# A minibinder on the helical face of a YlbF family regulator

The surface this binder covers is mostly helical, with hydrophobic side chains bordered by charged and polar ones. It belongs to a YlbF family regulator from Thermoanaerobacterium, and the 64-residue binder meets it mainly through its own second and third helices.

Target sequence: MSRCDKDVIIEKAIELGKLLANSDILNDLREAEIAFLNDKEAQFLLEDIKKLKKNGDKKEVGNLRLKLLKLDSYRRLLEAQETSKKLIEEIHGILNYYINGTLPKCDGNSCANCSRRCMSNE

Starting binder: SSEERRREFSRRLRAARRAGDDARARRVLHEYFDELERAGLPASEAYDEVIMLAALSWAMEPRQ

Modelled complex:
Amino acid sequence: MSRCDKDVIIEKAIELGKLLANSDILNDLREAEIAFLNDKEAQFLLEDIKKLKKNGDKKEVGNLRLKLLKLDSYRRLLEAQETSKKLIEEIHGILNYYINGTLPKCDGNSCANCSRRCMSNE
Amino acid sequence: SSEERRREFSRRLRAARRAGDDARARRVLHEYFDELERAGLPASEAYDEVIMLAALSWAMEPRQ
Repeated sequence: MSRCDKDVIIEKAIELGKLLANSDILNDLREAEIAFLNDKEAQFLLEDIKKLKKNGDKKEVGNLRLKLLKLDSYRRLLEAQETSKKLIEEIHGILNYYINGTLPKCDGNSCANCSRRCMSNE
Repeated sequence: SSEERRREFSRRLRAARRAGDDARARRVLHEYFDELERAGLPASEAYDEVIMLAALSWAMEPRQ
């Protein structure tokens, strides 16, 4: 492979990273992270959980995690994290398809149709 | 370990991003690719790893 081809591929990898960093999905994740960090109740619960983990009190850790799950800031953060994880997994699947010829793994859904649509819209 | 090496490259890439230094970012990715090839990864798999390192390092870096 020529050095020019490698240089172009690496340049495109940087461009992809920049596009992802500015995407709506990842901006929503960062906003959710900021909101979670600004939620004092969430932060007190998180600190209490850390202390109880060091003491080995698994039942009380579970109780505090349930309280944390009731906070809107934590629910928003978890949803944004899952949406971002799904985006990254989709990109990895597309990349594997084009680089290695491997079709993306789906959990029984019709992801193969989505892959053809992505290829045709290039 | 290979995971520890990956973390080192990710830190260097994020530092280049924070500095706005695209030339440094390219050098970090070239070095990572070369290390993967020396470790025996076929080129296609090394490109996959390099592209995913860039995507994850940029995507997960807090904006400043």

All structures and outcomes here are computational predictions, untested by experiment. Each round makes one or more mutations in the best design so far and compares the result with that design.

## Helix 3 and the hydrophobic face

In the model, does A55Q tighten or loosen the complex? It loosens it greatly, so the starting design stays. The binder's A55 on helix 3 lightly brushes the target's L16, G17 and L20. With glutamine there, the model cannot place the binder reliably, which suggests that a longer, polar side chain is a poor fit for this close, nonpolar spot.

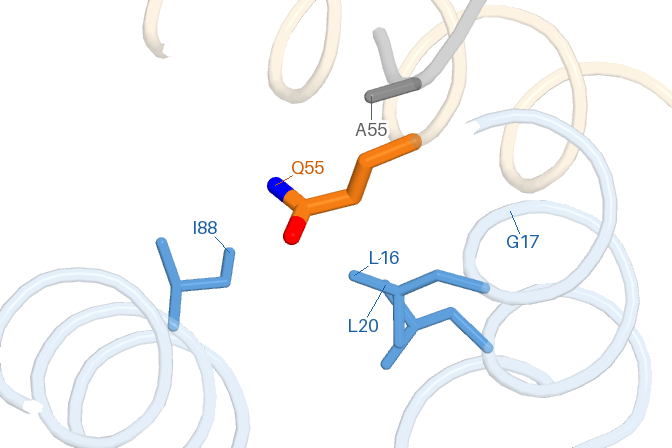
A55Q near the target's L16, G17, L20 and I88, with the old side chain gray, the new one orange and target residues blue. Throughout, dashed lines are the polar contacts of just the one model drawn; the description keeps to bonds found in a majority of the models.

Is E45R predicted to enhance affinity, reduce it or be neutral? It is about neutral and is not kept. The binder's E45, early in helix 3, only grazes the target's N100, and arginine finds no lasting partner. This side chain probably faces solvent, where reversing its charge matters little.

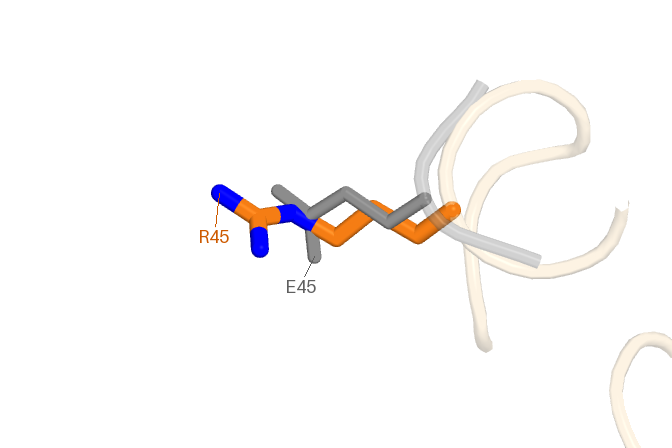
E45R, with no target residue near enough to be drawn.

Do D48L, L56I and M60F together affect predicted binding? They seem to: binding improves, and all three are carried forward. On helix 3, D48 hydrogen-bonds to the target's H92, whereas leucine lies against H92, L95, N96 and I99. Isoleucine at 56 keeps the contact with the target's I88. M60 hardly reaches the target's L29, but phenylalanine meets its L26, L29 and I88. Wider hydrophobic coverage is a plausible reason for the gain, though no single mutation can take the credit.

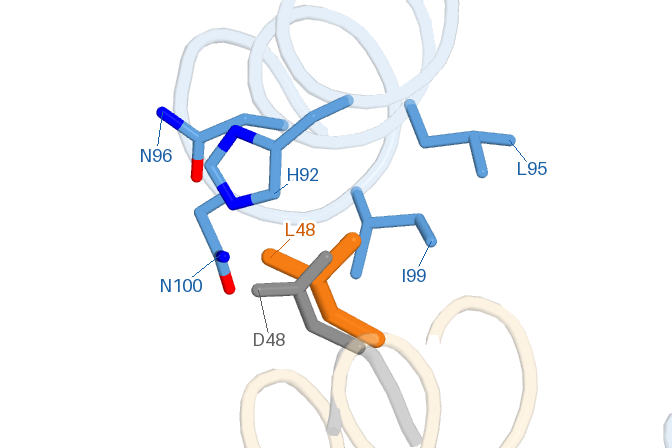
D48L beside the target's H92, L95, N96, I99 and N100.

If V50A is made, does predicted binding suffer? Yes, and valine stays. V50 on helix 3 touches the target's I10 only lightly, and alanine loses even that. So small a contact may not be the whole explanation, since valine could also support the binder's own packing.

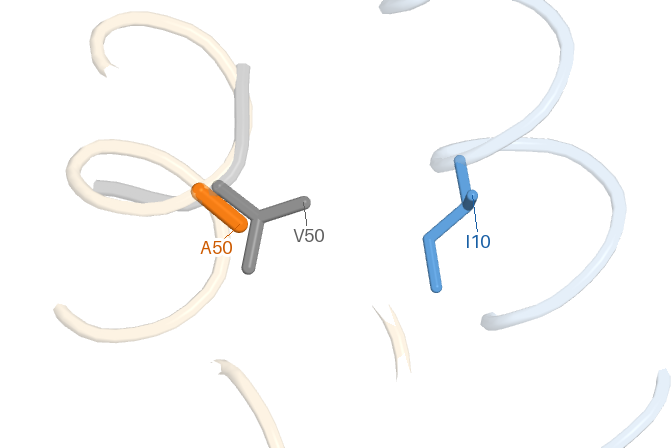
V50A near the target's I10.

How does A55H stack up against the best design so far on predicted binding? It falls behind and is dropped. The binder's A55 now rests on the target's L16, and histidine reaches both L16 and L20, while the binder's R26 loses the target's I10. The added contact brings no benefit, perhaps because the ring is too bulky or polar for the helices to sit together well.

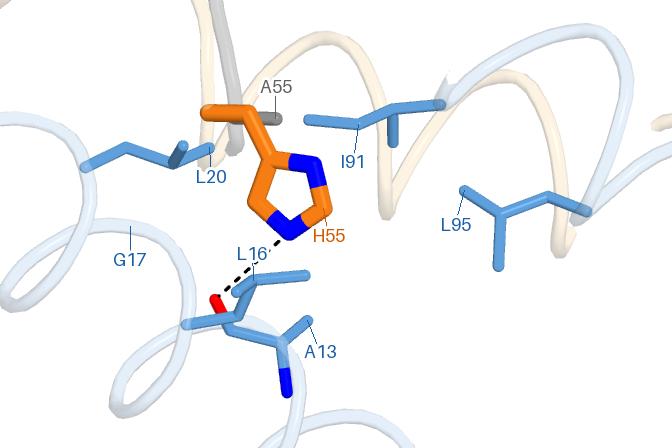
A55H among the target's A13, L16, G17, L20, I91 and L95.

Does I51Q make the modelled complex tighter or looser? Looser, so isoleucine remains. I51 in the middle of helix 3 sits against the target's I9, A13 and L95. Glutamine keeps the last two contacts and hydrogen-bonds to the backbone of I9. That bond apparently does not repay the cost of burying an amide among nonpolar groups.

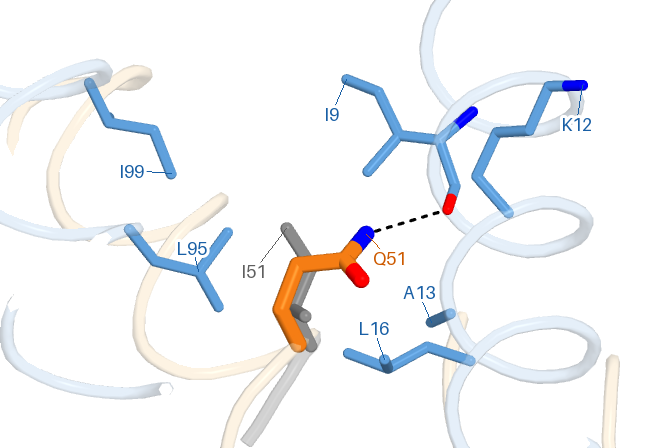
I51Q with the target's I9, A13, L16, L95 and I99.

Should Y47L be classed as raising, lowering or preserving predicted affinity? It raises it and joins the design. Y47 on helix 3 lies against the target's K6 and I9, while leucine contacts M1, I9 and I99. Elsewhere, the binder's H30, F33 and M52 pick up the target's R3, M1 and I91 respectively, although the binder's D22 loses its salt bridge to the target's K18 and R26 leaves the target's I10. A compact aliphatic side chain may nest better here than an aromatic ring.

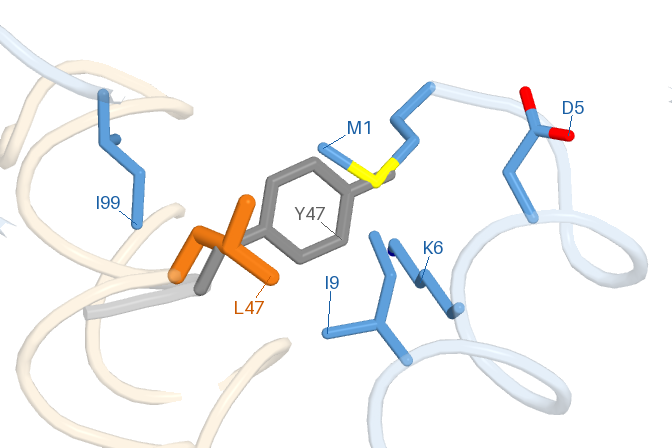
Y47L beside the target's M1, D5, K6, I9 and I99.

Does A59E change how well the binder is expected to bind? It seems to: binding weakens sharply, and alanine is retained. A59, late in helix 3, fits against the target's G17 and L20. Glutamate holds no stable contact, and contacts shift across the interface. Glycine lets a partner helix come very close, probably leaving little room for a larger, charged group.

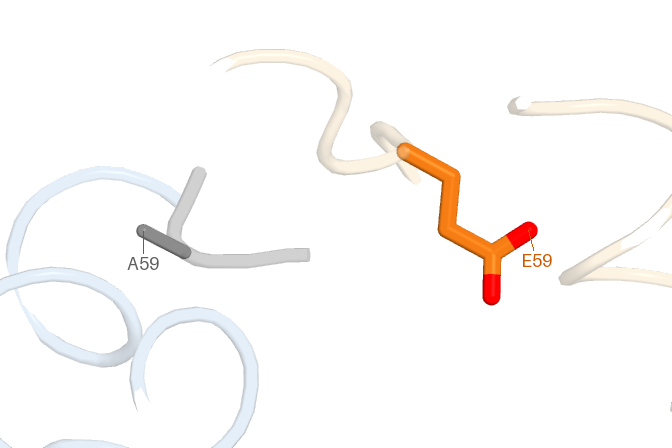
A59E, with the old binder overlaid on the new pose and no target residue close enough to show.

## Helix 2 and the neighboring sites on helix 3

Would L29I in the binder hurt predicted binding? No, it holds about steady, and leucine is left in place. Both side chains reach from helix 2 to the target's I10 and I14. Some contacts move from the target's A13 toward its L95, but either branched isomer seems to serve.

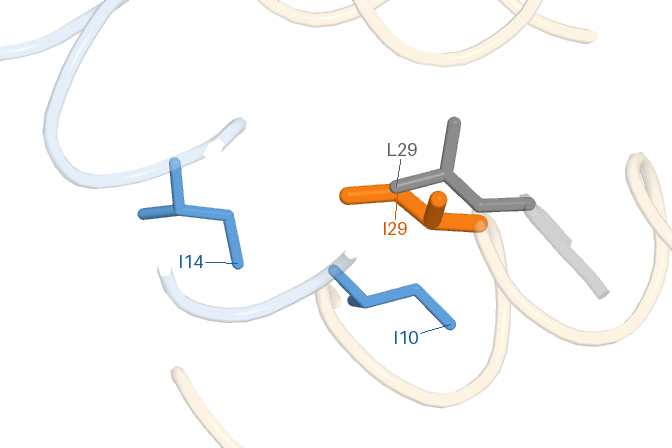
The binder's L29I against the target's I10 and I14.

Where does E45N stand against the best design so far in the predictions? Behind it, so it is set aside. The binder's E45 now makes a backbone hydrogen bond to the target's N100, which asparagine reduces to a glancing touch. The binder's L47, M52 and A55 also lose contacts. Since arginine was tolerated earlier, lost negative charge is an unlikely cause. Asparagine's weaker preference for helices might instead unsettle the backbone.

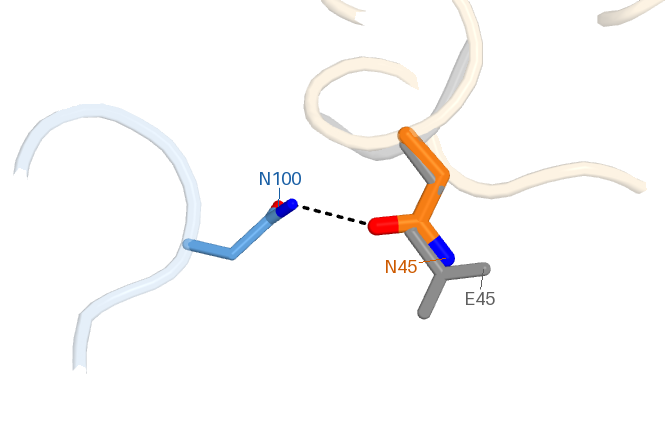
E45N near the target's N100.

In the model, does A55D strengthen or weaken the complex? It weakens it greatly and is discarded. The binder's alanine rests on the target's L16, while aspartate leaves no trustworthy pose. Glutamine, histidine and aspartate are all larger and more polar than alanine, so size, polarity or both may be responsible.

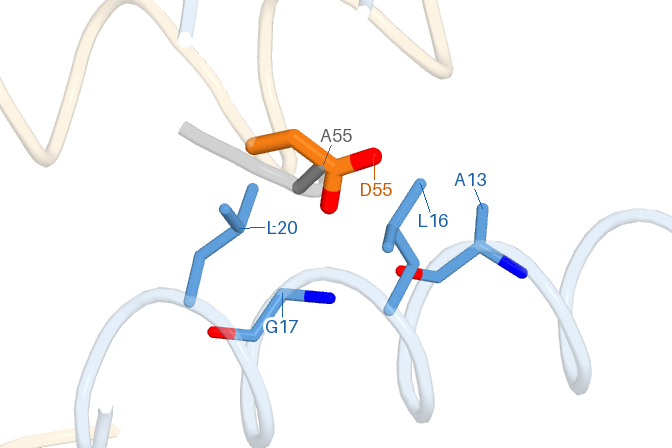
A55D near the target's A13, L16, G17 and L20.

Is A54P affinity-enhancing, affinity-reducing or neutral in the prediction? Roughly neutral, and alanine stays. Both residues contact the target's A13 from helix 3. Helix 2 gains some contacts and loses one, while the binder's A55 and I56 lose theirs. Proline usually strains the middle of a helix, so this tolerance deserves caution.

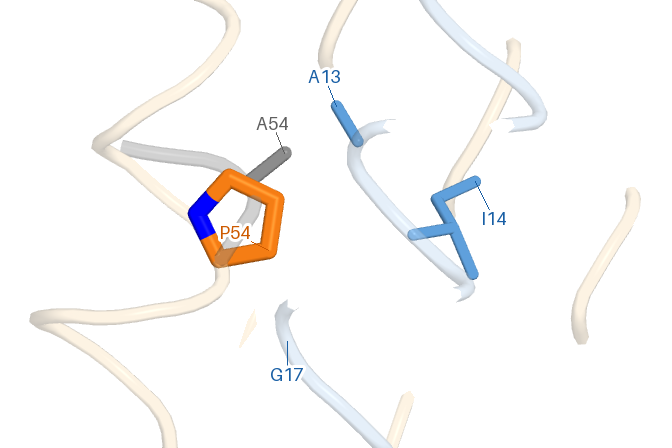
A54P beside the target's A13, I14 and G17.

Does F33Y have any effect on modelled binding? It appears to weaken it, and phenylalanine is kept. Either ring on helix 2 lies against the target's M1 and K6. With tyrosine, the binder's E37 loses a salt bridge to that K6 and its M52 loses the target's I91, though other contacts form. The added hydroxyl may disturb the fit, but the contacts give no clear cause.

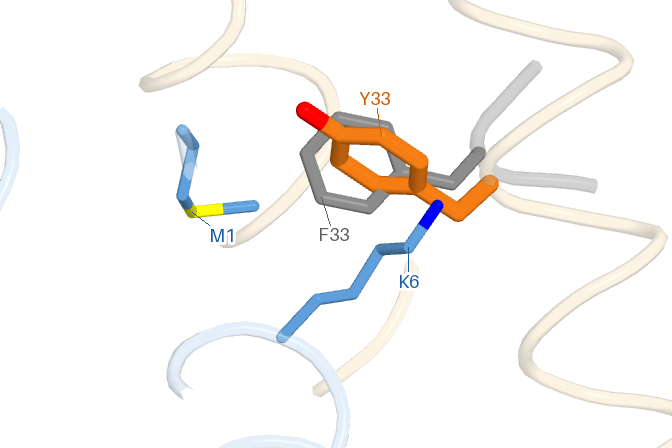
F33Y against the target's M1 and K6.

If the binder takes L29M, is binding expected to suffer? Yes, so leucine stays again. Methionine touches the same target residues, I10 and I14, so the contacts do not explain the decline. Given that isoleucine is tolerated, the site may prefer a branched side chain to a long, flexible one.

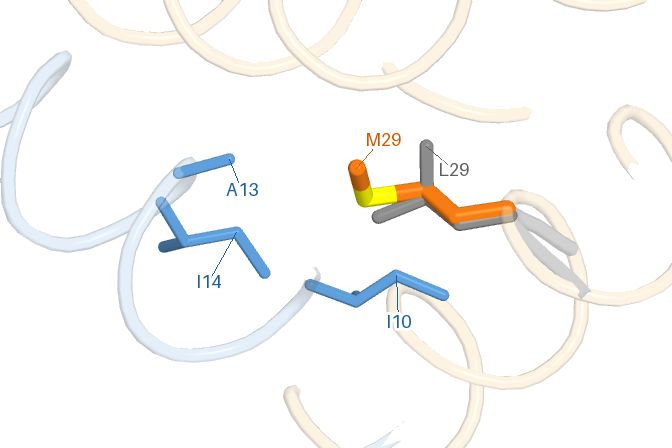
The binder's L29M near the target's I10, A13 and I14.

How does R26M compare with the best design so far on predicted binding? It comes out ahead and is carried forward. By now R26 on helix 2 only skims the target's I10 and E11, whereas methionine settles against D7, I10 and E11. It probably covers the isoleucine and the nonpolar stems of the two acids better. The gain comes despite lost contacts at the binder's L29, F33 and D34, including a salt bridge to the target's K6.

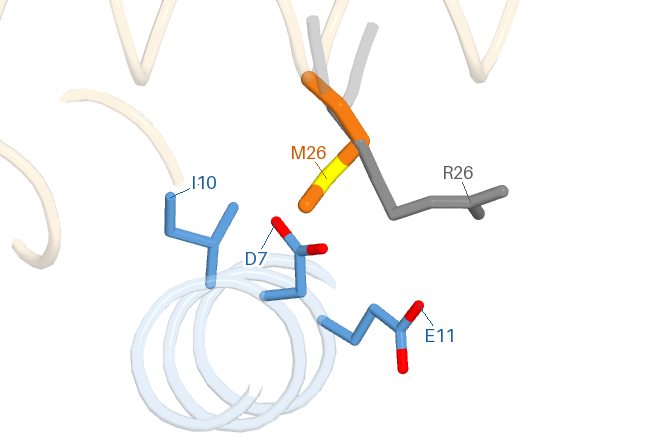
R26M against the target's D7, I10 and E11.

## The ends of helix 3 and the face of helix 2

Do L47I, E49A and A59L together tighten or loosen the modelled complex? They loosen it greatly, and none is kept. On helix 3, isoleucine at 47 preserves contact with the target's M1 and I9, and alanine at 49 gives up a faint touch on its H92. A59 fits against the target's G17 and L20 and makes a backbone hydrogen bond with G17, but leucine meets the target's L26 and I88 instead. Crowding at 59 would agree with the A59E result, although this round cannot separate the three mutations.

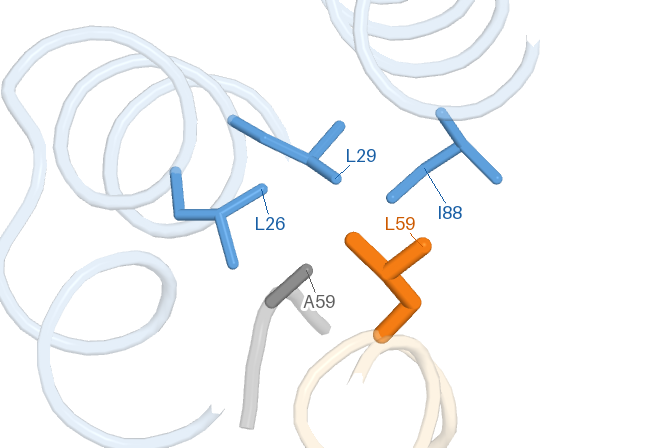
A59L with the target's L26, L29 and I88, the old binder overlaid on the new pose.

Is the combination of M26R, L29T and E61T predicted to raise, lower or preserve affinity? It lowers it and is not adopted. On helix 2, arginine keeps only the target's I10 from methionine's contacts, and threonine still touches I10 but is smaller and more polar than leucine. In the binder's tail, E61T removes a marginal contact with the target's R30. Poorer coverage around I10 is a reasonable inference, with each mutation's share unknown.

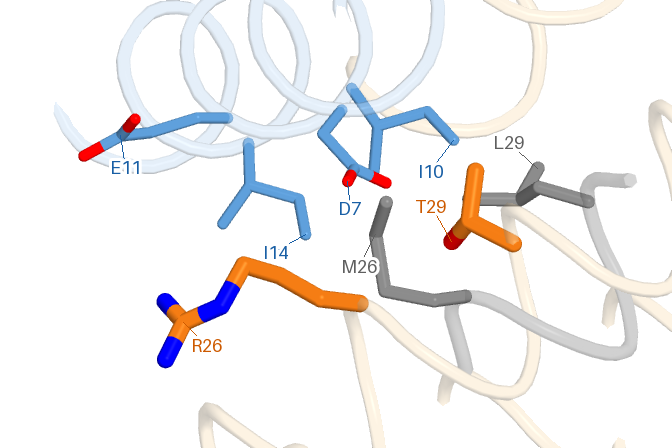
The binder's M26R and L29T near the target's D7, I10, E11 and I14.

Do M26E, H30D and S44D together alter predicted binding? They seem to: it weakens drastically, and all three are rejected. Before the change, the binder's M26 covers the target's D7, I10 and E11. The binder's H30 hydrogen-bonds to the target's R3 and D7, and its S44 to the target's N100. Afterward, the model finds no dependable arrangement. New acids near the target's D7 and E11 could be repelled, but no one mutation is isolated.

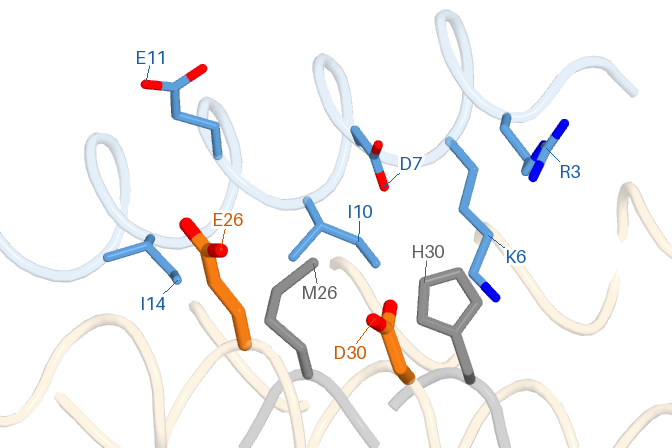
H30D and M26E near the target's R3, K6, D7, I10, E11 and I14.

## The whole interface

The best design overall carries R26M, Y47L, D48L, L56I and M60F. It is predicted to bind far better than the starting design, and its interface is modelled with confidence.

Final binder: SSEERRREFSRRLRAARRAGDDARAMRVLHEYFDELERAGLPASEALLEVIMLAAISWAFEPRQ

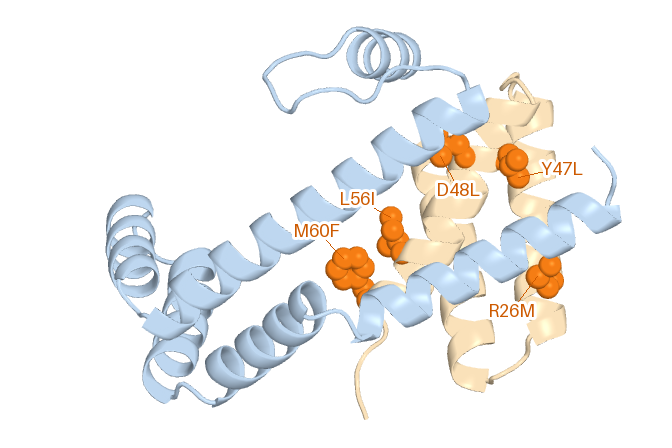
The final complex, with the target pale blue, the binder pale orange and side chains that differ from the start as orange spheres.

The predictions favor a hydrophobic stripe along the binder's helix 3: leucine at 47 against the target's M1 and I9, valine at 50 against I10, and isoleucine at 51 against I9 and A13. L48, I56 and F60, favored as a group, extend it over the target's L95, I99, I88, L26 and L29. The binder's M52 and W58 also contribute contacts but were never varied.

On helix 2, the predictions favor methionine at 26 and leucine or isoleucine at 29 around the target's I10, with phenylalanine at 33 beside its K6. The binder's H30 and S44 supply hydrogen bonds at the edges, though neither was changed alone.

Alanine is favored at binder positions 55 and 59, which face the target's L16, G17 and L20. The model argues most strongly against larger polar or charged residues there. It also disfavors an amide at 45 or 51, and adding acids at 26, 30 and 44 together.